# Reading a nanobody interface, one mutation at a time

Target, peptide methionine sulfoxide reductase from Campylobacterota (possibly a single domain of it): MNDTEFYTKLLALPNGANDVRYLDKWYLLRKETLLDGKLLKVYAQELGGNDIISGNYYPTMKNGMLKPCEMSDKKVIDFVLHAKAI
Binder, the starting nanobody: EVQLVESGGGLVQAGGSLRLSCVASGIIIKSRVMAWYRQPPGNERDWVATIVNDVTGYADSVKGRFTVSRDNAKNTLYLQMNSLEPEDTATYYCWDQELNIWGQGTLVTVSS

Folding the sequences together gives this model.
Amino acid sequence: MNDTEFYTKLLALPNGANDVRYLDKWYLLRKETLLDGKLLKVYAQELGGNDIISGNYYPTMKNGMLKPCEMSDKKVIDFVLHAKAI
Amino acid sequence: EVQLVESGGGLVQAGGSLRLSCVASGIIIKSRVMAWYRQPPGNERDWVATIVNDVTGYADSVKGRFTVSRDNAKNTLYLQMNSLEPEDTATYYCWDQELNIWGQGTLVTVSS
């Protein structure tokens, strides 16, 4: 995954628990920065629905390594690039 | 108290350039994750650009036209905006990730 855009957008999402808007739906996003920035954990749950976004991002491994939890890379990437925090 | 104060907004013709500044006080911005967002009239706040150390990233809509940078000696974050289009019209906000704080915003209006 080539992604200065993904990494920098992921950093631009607020840490901790925050409501975000994605595809005209609301999600509760939990973003944690761990290991002095070497691990960024992303978990988002659709409010009032069943959709889940989950993955770990390791920015210093092999030009950045995304490890989704039982979903495609594309699903996590699309969420991060298009979620709007307020 | 920590404050972020944006300036440099204004009216500019399409194709023009503008540089926004965000002066920080109460924190030292060196090495912090900071970003620019913008809110077009009647719309949600959109990510524009992020800087962390020497790494910068941009939304597709501004890539190649906008440059984020910082001057650590002046504790100031910049957004250089070139080749402006009417769709760039928005209030622009400076943001600090760690504290989750925003500036007051500076309005940029791009006329055709």

Enzymes of this family repair oxidized methionines in proteins. The structures here are computed models, and the direction of every binding change is likewise a computational prediction, with no measurement to confirm it.

The modelled site centers on a helical stretch of the target, with Glu5, Thr8, Lys9, Leu11 and Ala12, and runs into the loop at Leu13, Pro14 and Asn15. Arg21, on a strand, and Lys84, in another loop, add positive charge at the edge.

In the starting nanobody, Val33 (CDR1) and Val52 (CDR2) pack against target Leu11. Thr50 (CDR2) hydrogen-bonds through its side chain to the backbone of Thr8. In CDR3, Trp95 packs on Ala12 and Pro14, while Gln97 hydrogen-bonds to Asn15 and the backbone of Leu11. The framework adds Trp47, lying over Glu5, Thr8, Lys9 and Ala12; Tyr37, bonded to the backbone of Ala12; and two salt bridges, Glu44 to Arg21 and Asp46 to Lys84. Binder Asp60 sits close to target Glu5, two like charges.

Each step below is compared with the template, the best design so far. The starting nanobody is the first template.

## Step 1: Thr50→Gln + Gln97→Thr

Q: Does Thr50→Gln + Gln97→Thr reduce the binder's affinity for the target?

A: Yes, the prediction is a large reduction, so the template stays as it is. Thr50 and Gln97 both use their side chains to hydrogen-bond the target's backbone, at Thr8 and Leu11, and Gln97 also reaches Asn15. With both replaced, the model finds no trustworthy placement for either. Gln is longer than Thr and Thr shorter than Gln, so both bonds were probably disturbed, but the pair can't show which change matters more.

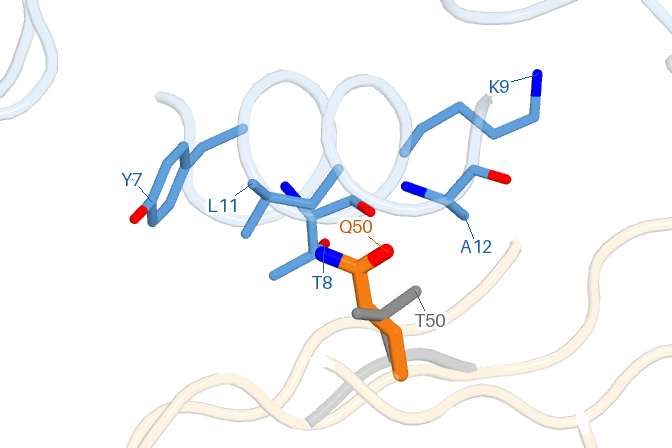
Thr50→Gln laid onto the template's pose, old side chain gray and new one orange, with target Tyr7, Thr8, Lys9, Leu11 and Ala12 in blue. Each close-up shows one of several predicted models, with close polar atoms joined by dashes; the text goes by what most predictions agree on, which may be fewer bonds.

## Step 2: Val55→Ile

Q: Classify the effect of Val55→Ile on binding to the target: increased, decreased or unchanged?

A: Increased, by prediction, and Ile55 joins the template. Val55, in CDR2, only grazes target Thr4, Tyr7 and Thr8. Ile55 packs against Tyr7. The likely reason is size: one more carbon gives this greasy side chain enough reach to make real contact with the tyrosine.

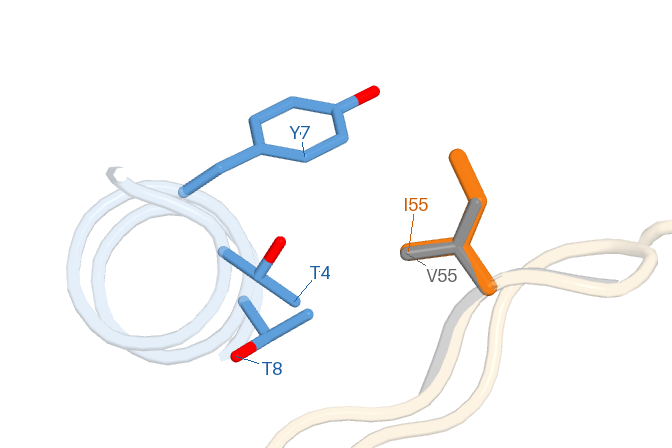
Val55→Ile beside target Thr4, Tyr7 and Thr8.

## Step 3: Trp95→Phe

Q: Tell me whether Trp95→Phe affects how the binder binds the target.

A: It seems to: predicted binding weakens greatly, and Trp95 stays in the template. This CDR3 tryptophan packs on target Ala12. Phe is also aromatic and hydrophobic, yet the model can no longer place the residue with confidence. Phe is smaller, so it may simply leave too much of the surface uncovered.

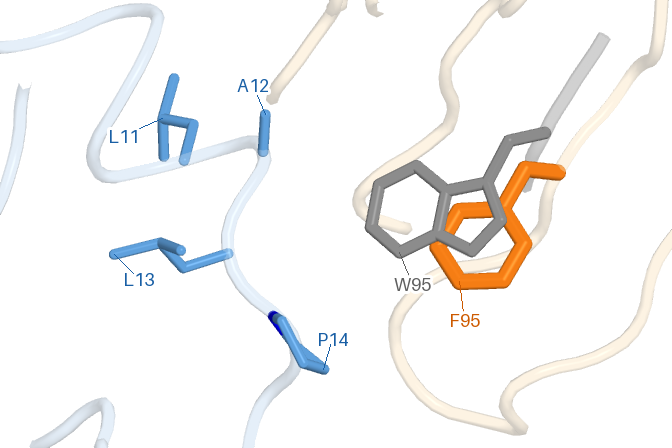
Trp95→Phe near target Leu11, Ala12, Leu13 and Pro14.

## Step 4: Gly57→Ser + Tyr58→Arg

Q: Would the Gly57→Ser + Tyr58→Arg variant outcompete the template for the target?

A: No, it would plausibly lose by a wide margin, so the template is unchanged. Both CDR2 residues touch the target only lightly, Gly57 at Thr4 and Thr8, Tyr58 at Glu5 and Thr8. After the double mutation neither has a dependable modelled position. An arginine near Glu5 looks attractive on charge alone, so added bulk at Gly57 may be the trouble, though this pair can't separate the two.

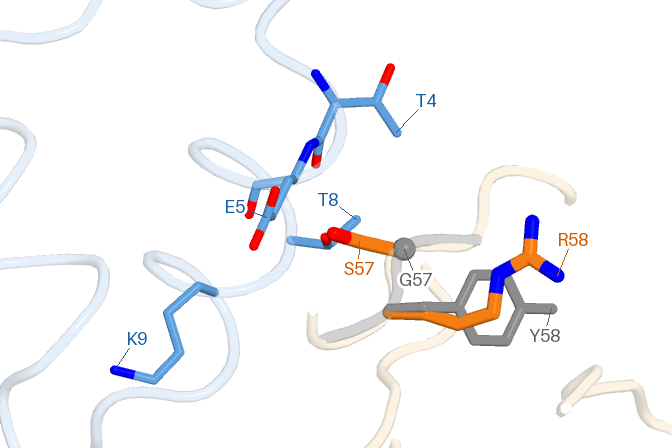
Gly57→Ser + Tyr58→Arg laid onto the template's pose, with target Thr4, Glu5, Thr8 and Lys9.

## Step 5: Thr56→Phe

Q: Is the Thr56→Phe variant predicted to bind the target more strongly?

A: No, it appears to bind much more weakly, and Thr56 is kept. Thr56 sits in CDR2 at the margin of the site, making only faint contact with target Thr4 and Thr8. Phe56 gets no reliable placement. Phe is far larger and lacks the hydroxyl, so it is probably a poor fit for a spot that offers so little to pack against.

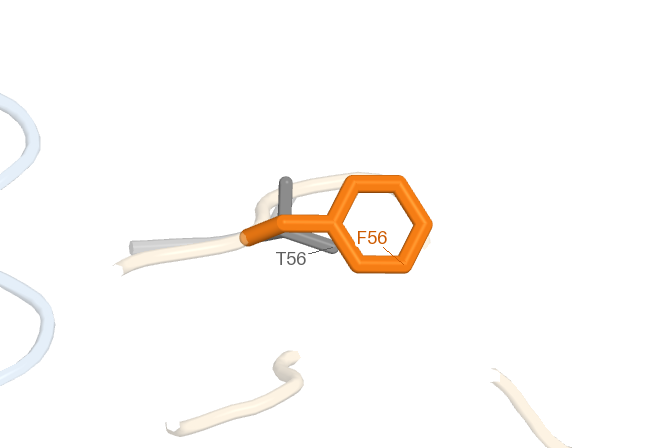
Thr56→Phe, with no target residue close enough to be drawn.

## Step 6: Gln97→Leu

Q: Statement: Gln97→Leu would impair recognition of the target. True?

A: True, recognition would be severely impaired according to the prediction, and the template keeps Gln97. In the template, the Gln97 side chain hydrogen-bonds to the backbone of target Leu11. Leu is similar in size but has no polar group to form that bond, which probably explains why the model loses its grip on this residue.

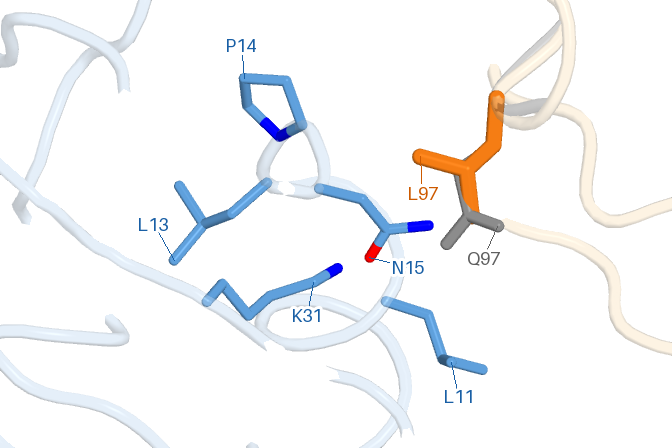
Gln97→Leu laid onto the template's pose, with target Leu11, Leu13, Pro14, Asn15 and Lys31.

## Step 7: Gln97→Thr

Q: Does Gln97→Thr, now on its own, reduce the binder's affinity for the target?

A: Yes, a plain reduction is predicted, though not as large as with Leu, and Gln97 remains. Thr97 still lies near target Leu11, Ala12, Leu13 and Asn15, but only lightly, and the hydrogen bond to Leu11 is gone. Binder Trp47 also loses its packing on Ala12. Thr is polar but shorter, so it probably falls short of the bond that Gln makes.

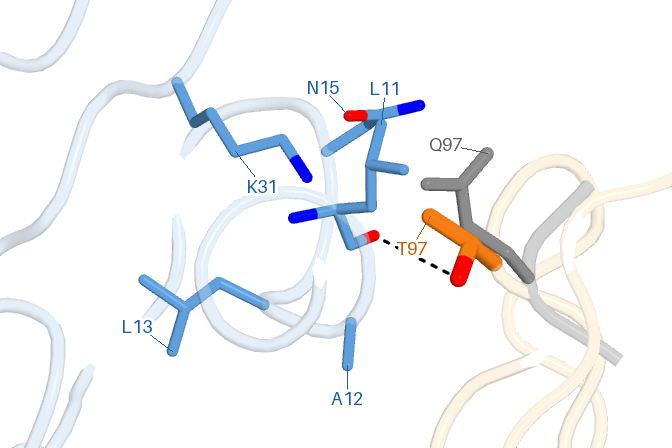
Gln97→Thr near target Leu11, Ala12, Leu13, Asn15 and Lys31.

## Step 8: Tyr58→Gly + Ala59→Arg

Q: Classify the effect of Tyr58→Gly + Ala59→Arg on binding to the target: increased, decreased or unchanged?

A: Increased, the prediction says, and both mutations enter the template. The new residues themselves touch the target no more than the old ones did: position 58 grazes Glu5 and Thr8, position 59 grazes Glu5. The changes lie next door, where the backbone of binder Asp60 gains a hydrogen bond to Glu5 while binder Lys63 gives up its salt bridge to the same residue. Arg59 may help by bringing positive charge near Glu5, but the two mutations share the credit.

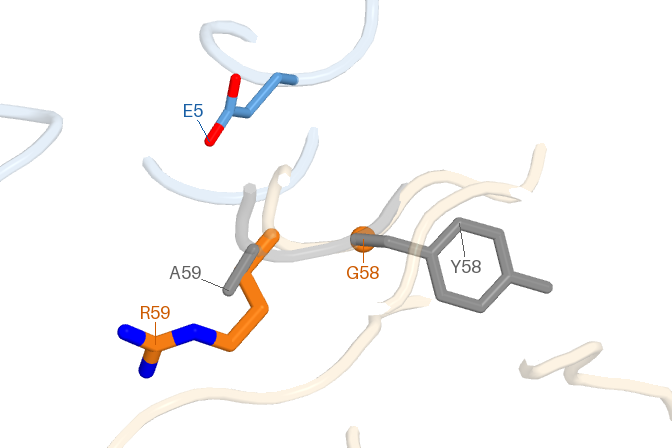
Tyr58→Gly + Ala59→Arg beside target Glu5.

## Step 9: Thr56→Ile

Q: Tell me whether Thr56→Ile affects how the binder binds the target.

A: It seems to: predicted binding weakens, and Thr56 stays. Before and after, the residue makes the same faint contact with target Thr4 and Thr8, so the contacts don't explain the loss. The drop is smaller than the one predicted for Phe at this position.

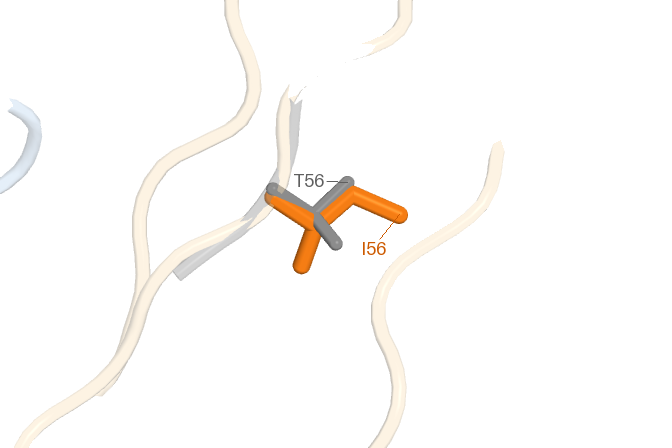
Thr56→Ile, with no target residue close enough to be drawn.

## Step 10: Val33→Ile

Q: Would the Val33→Ile variant outcompete the template for the target?

A: No, it would plausibly lose badly, and Val33 is retained. This CDR1 valine packs on target Leu11, and Ile33 has no confident modelled position. The same swap was favorable at position 55, but here the side chain already has its hydrophobic partner, and the extra carbon may be more than the space allows.

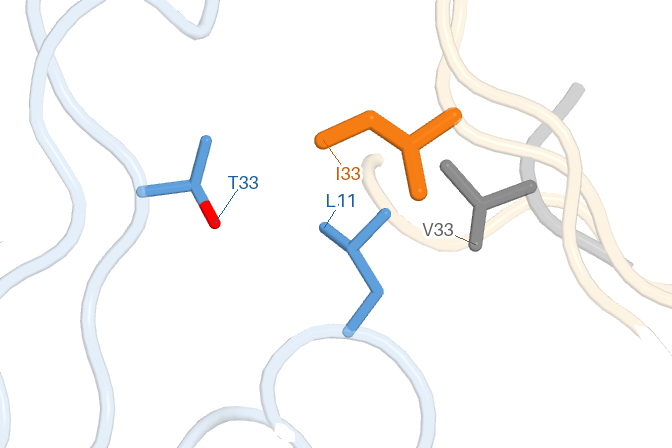
Val33→Ile near target Leu11 and Thr33.

## Step 11: Val52→Arg + Trp95→Val

Q: Is the Val52→Arg + Trp95→Val variant predicted to bind the target more strongly?

A: No, it appears to bind far more weakly, so the template stands. Val52 packs on target Tyr7 and Leu11, and Trp95 on Ala12 and Pro14. The pair puts a charge in one hydrophobic contact and shrinks the other, and the model settles on neither residue. Either change could plausibly do harm, and their shares can't be told apart.

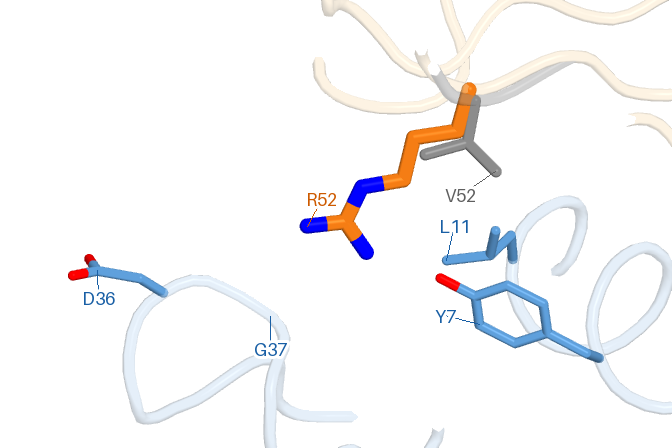
Val52→Arg laid onto the template's pose, with target Tyr7, Leu11, Asp36 and Gly37.

## Step 12: Thr50→Ala + Thr56→Ala

Q: Statement: Thr50→Ala + Thr56→Ala would impair recognition of the target. True?

A: True, with a large predicted loss, and both threonines remain. Thr50 hydrogen-bonds to the backbone of target Thr8 and packs on the same residue, whereas Thr56 only brushes Thr4 and Thr8. Neither alanine is placed with confidence. Ala has no hydroxyl, so the bond from position 50 can't form, which is a likely cause, though Thr56 changed too.

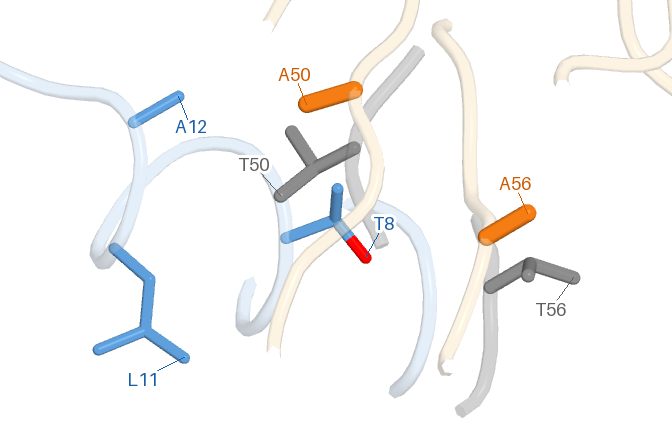
Thr50→Ala + Thr56→Ala near target Thr8, Leu11 and Ala12.

## Step 13: Gly57→Thr

Q: Does Gly57→Thr reduce the binder's affinity for the target?

A: Yes, and the predicted reduction is large, so Gly57 is kept. The glycine lies lightly against target Thr4 and Thr8. Thr57 has no dependable placement. Here position 57 changes alone, which suggests that the spot has little room for a side chain.

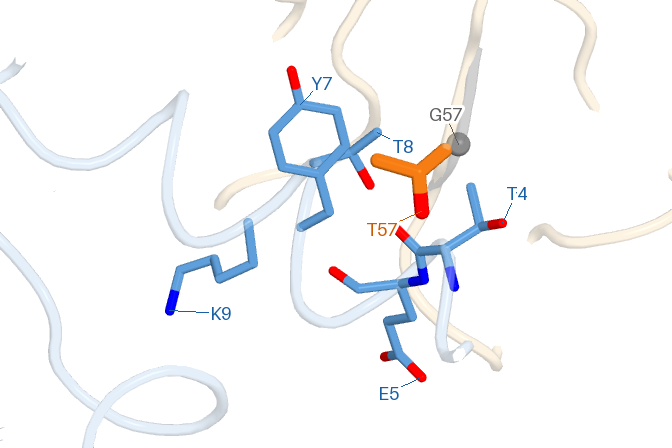
Gly57→Thr laid onto the template's pose, with target Thr4, Glu5, Tyr7, Thr8 and Lys9.

## Step 14: Thr56→Asp + Gly57→Tyr

Q: Classify the effect of Thr56→Asp + Gly57→Tyr on binding to the target: increased, decreased or unchanged?

A: Decreased, and by a lot in the prediction; the template holds. Both original residues only skim target Thr4 and Thr8, and neither replacement finds a clear position. Tyr57 is much bulkier than glycine, which fits the loss seen with Thr57, but the new negative charge at position 56 may contribute as well.

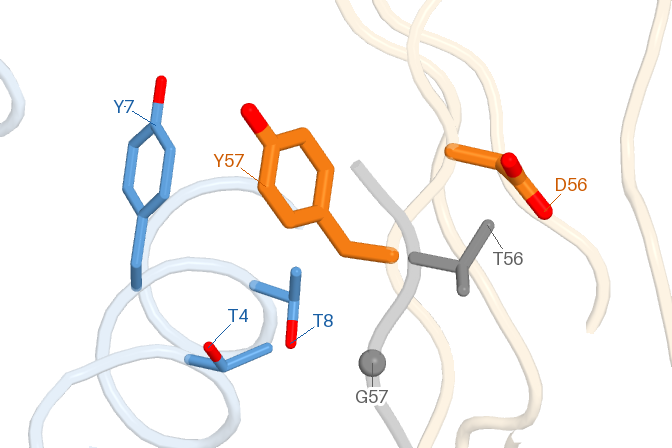
Thr56→Asp + Gly57→Tyr near target Thr4, Tyr7 and Thr8.

## Step 15: Val52→Tyr

Q: Tell me whether Val52→Tyr affects how the binder binds the target.

A: It seems to: predicted binding improves, and Tyr52 enters the template. Val52 packs on target Tyr7 and Leu11, while Tyr52 packs on Leu11 alone. The list of partners gets shorter, so the contacts only partly account for the gain. A larger, aromatic side chain may simply cover Leu11 better.

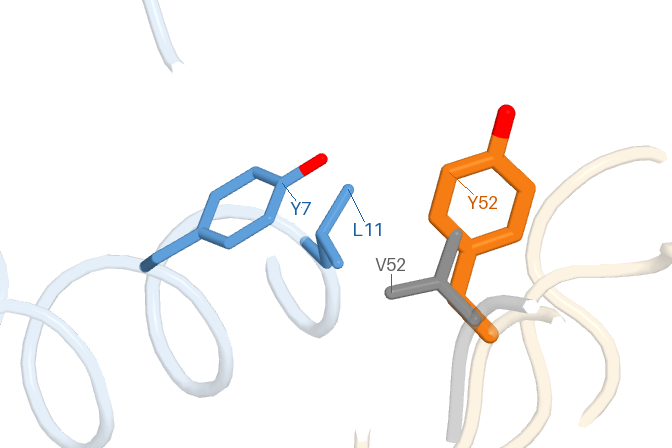
Val52→Tyr beside target Tyr7 and Leu11.

## Step 16: Gln97→Phe

Q: Would the Gln97→Phe variant outcompete the template for the target?

A: No, it would plausibly lose heavily, and Gln97 stays. Its side chain hydrogen-bonds to Asn15 and to the backbone of Leu11 on the target. Phe97 has no reliable pose. Like Leu, Phe can't make hydrogen bonds of this kind, and that is probably what counts.

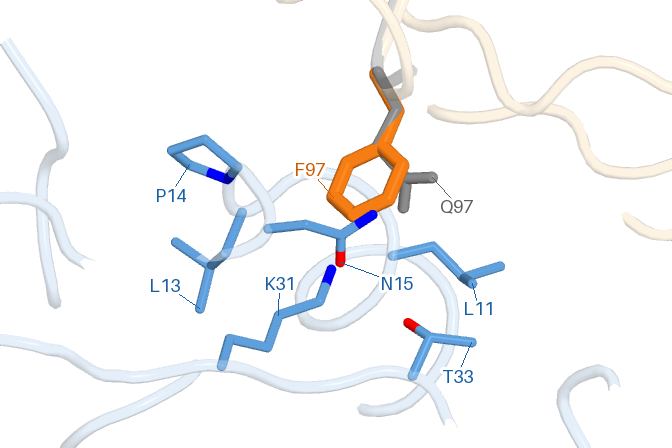
Gln97→Phe laid onto the template's pose, with target Leu11, Leu13, Pro14, Asn15, Lys31 and Thr33.

## Step 17: Ser31→Asn + Thr56→Ile

Q: Is the Ser31→Asn + Thr56→Ile variant predicted to bind the target more strongly?

A: No, it appears comparable, and the template is left alone. Position 31, in CDR1, has no steady contact with the target in either version, and position 56 still only skims Thr4 and Thr8. Binder Glu44 loses its packing on target Ile86, with no clear predicted cost. Ile56 looked harmful by itself earlier. Whether Asn31 or the newer template offsets that can't be told.

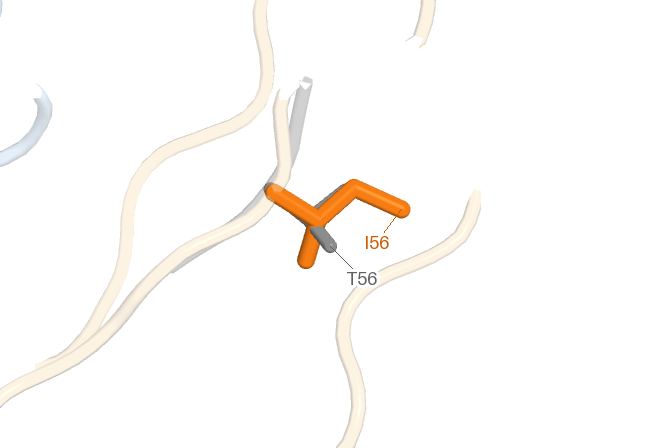
Thr56→Ile from this pair, with no target residue close enough to be drawn.

## Step 18: Ala35→Pro + Gly58→Phe

Q: Statement: Ala35→Pro + Gly58→Phe would impair recognition of the target. True?

A: True, the predicted impairment is large, and the template remains. Ala35, in CDR1, lightly touches target Ala12, and Gly58 lightly touches Glu5 and Thr8. Neither new residue is placed with confidence. Proline restricts the backbone, so it may disturb CDR1. Phe58 could also contribute, although the starting design carried a large aromatic, Tyr58, at that position.

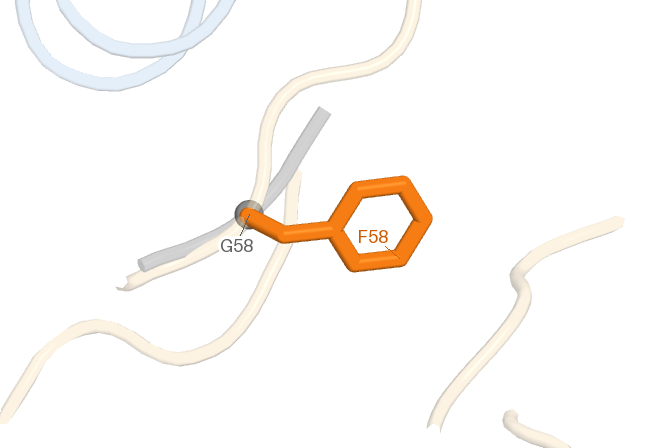
Gly58→Phe laid onto the template's pose, with no target residue close enough to be drawn.

## The design that comes out on top

The best design overall is the template from step 15. It carries Val52→Tyr, Val55→Ile, Tyr58→Gly and Ala59→Arg, and is predicted to bind far better than the starting nanobody.

Final binder: EVQLVESGGGLVQAGGSLRLSCVASGIIIKSRVMAWYRQPPGNERDWVATIYNDITGGRDSVKGRFTVSRDNAKNTLYLQMNSLEPEDTATYYCWDQELNIWGQGTLVTVSS

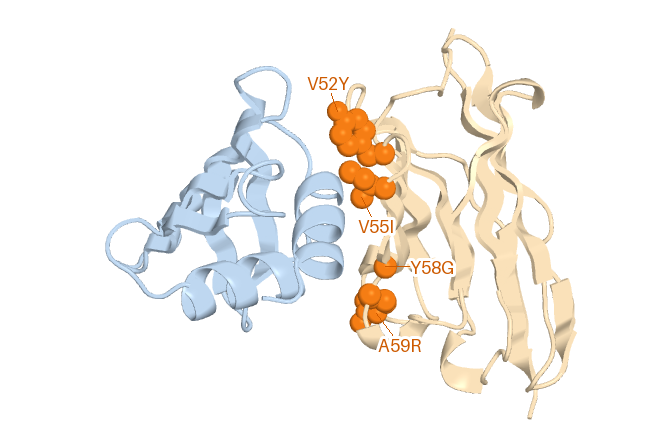
The whole modelled complex, target pale blue and binder pale orange, with the side chains that differ from the start as orange spheres.

## What this target wants from a binder

The predictions favor a hydrophobic grip on target Leu11, Ala12 and Pro14. Position 95 wants the full size of Trp: Phe alone fared far worse, as did Val in a pair. Position 33 suits Val, and even Ile seems too much. At position 52, Tyr is favored over Val, while Arg failed in a pair. Position 55 rewards Ile, which reaches Tyr7.

Among these greasy contacts, the predictions favor a few exact hydrogen bonds. Position 97 wants Gln: Thr was worse, and Leu and Phe much worse. Position 50 probably wants Thr, though Gln and Ala were tried there only alongside other mutations.

At the rim of CDR2, restraint looks best. Keep Gly57, since every variant with a side chain there lost heavily, including Thr by itself. Thr56 is the safe choice: Phe was much worse, and Ile was worse alone but about even when paired with Asn31. Gly58 and Arg59 helped as a pair, so their separate worth is unknown.

The framework contacts were never varied, so advice on them rests on the modelled contacts alone. These support acidic Glu44 and Asp46 facing the target's basic Arg21 and Lys84, with Tyr37 and broad Trp47 covering the area around Ala12. Near Glu5, more negative charge seems unwise.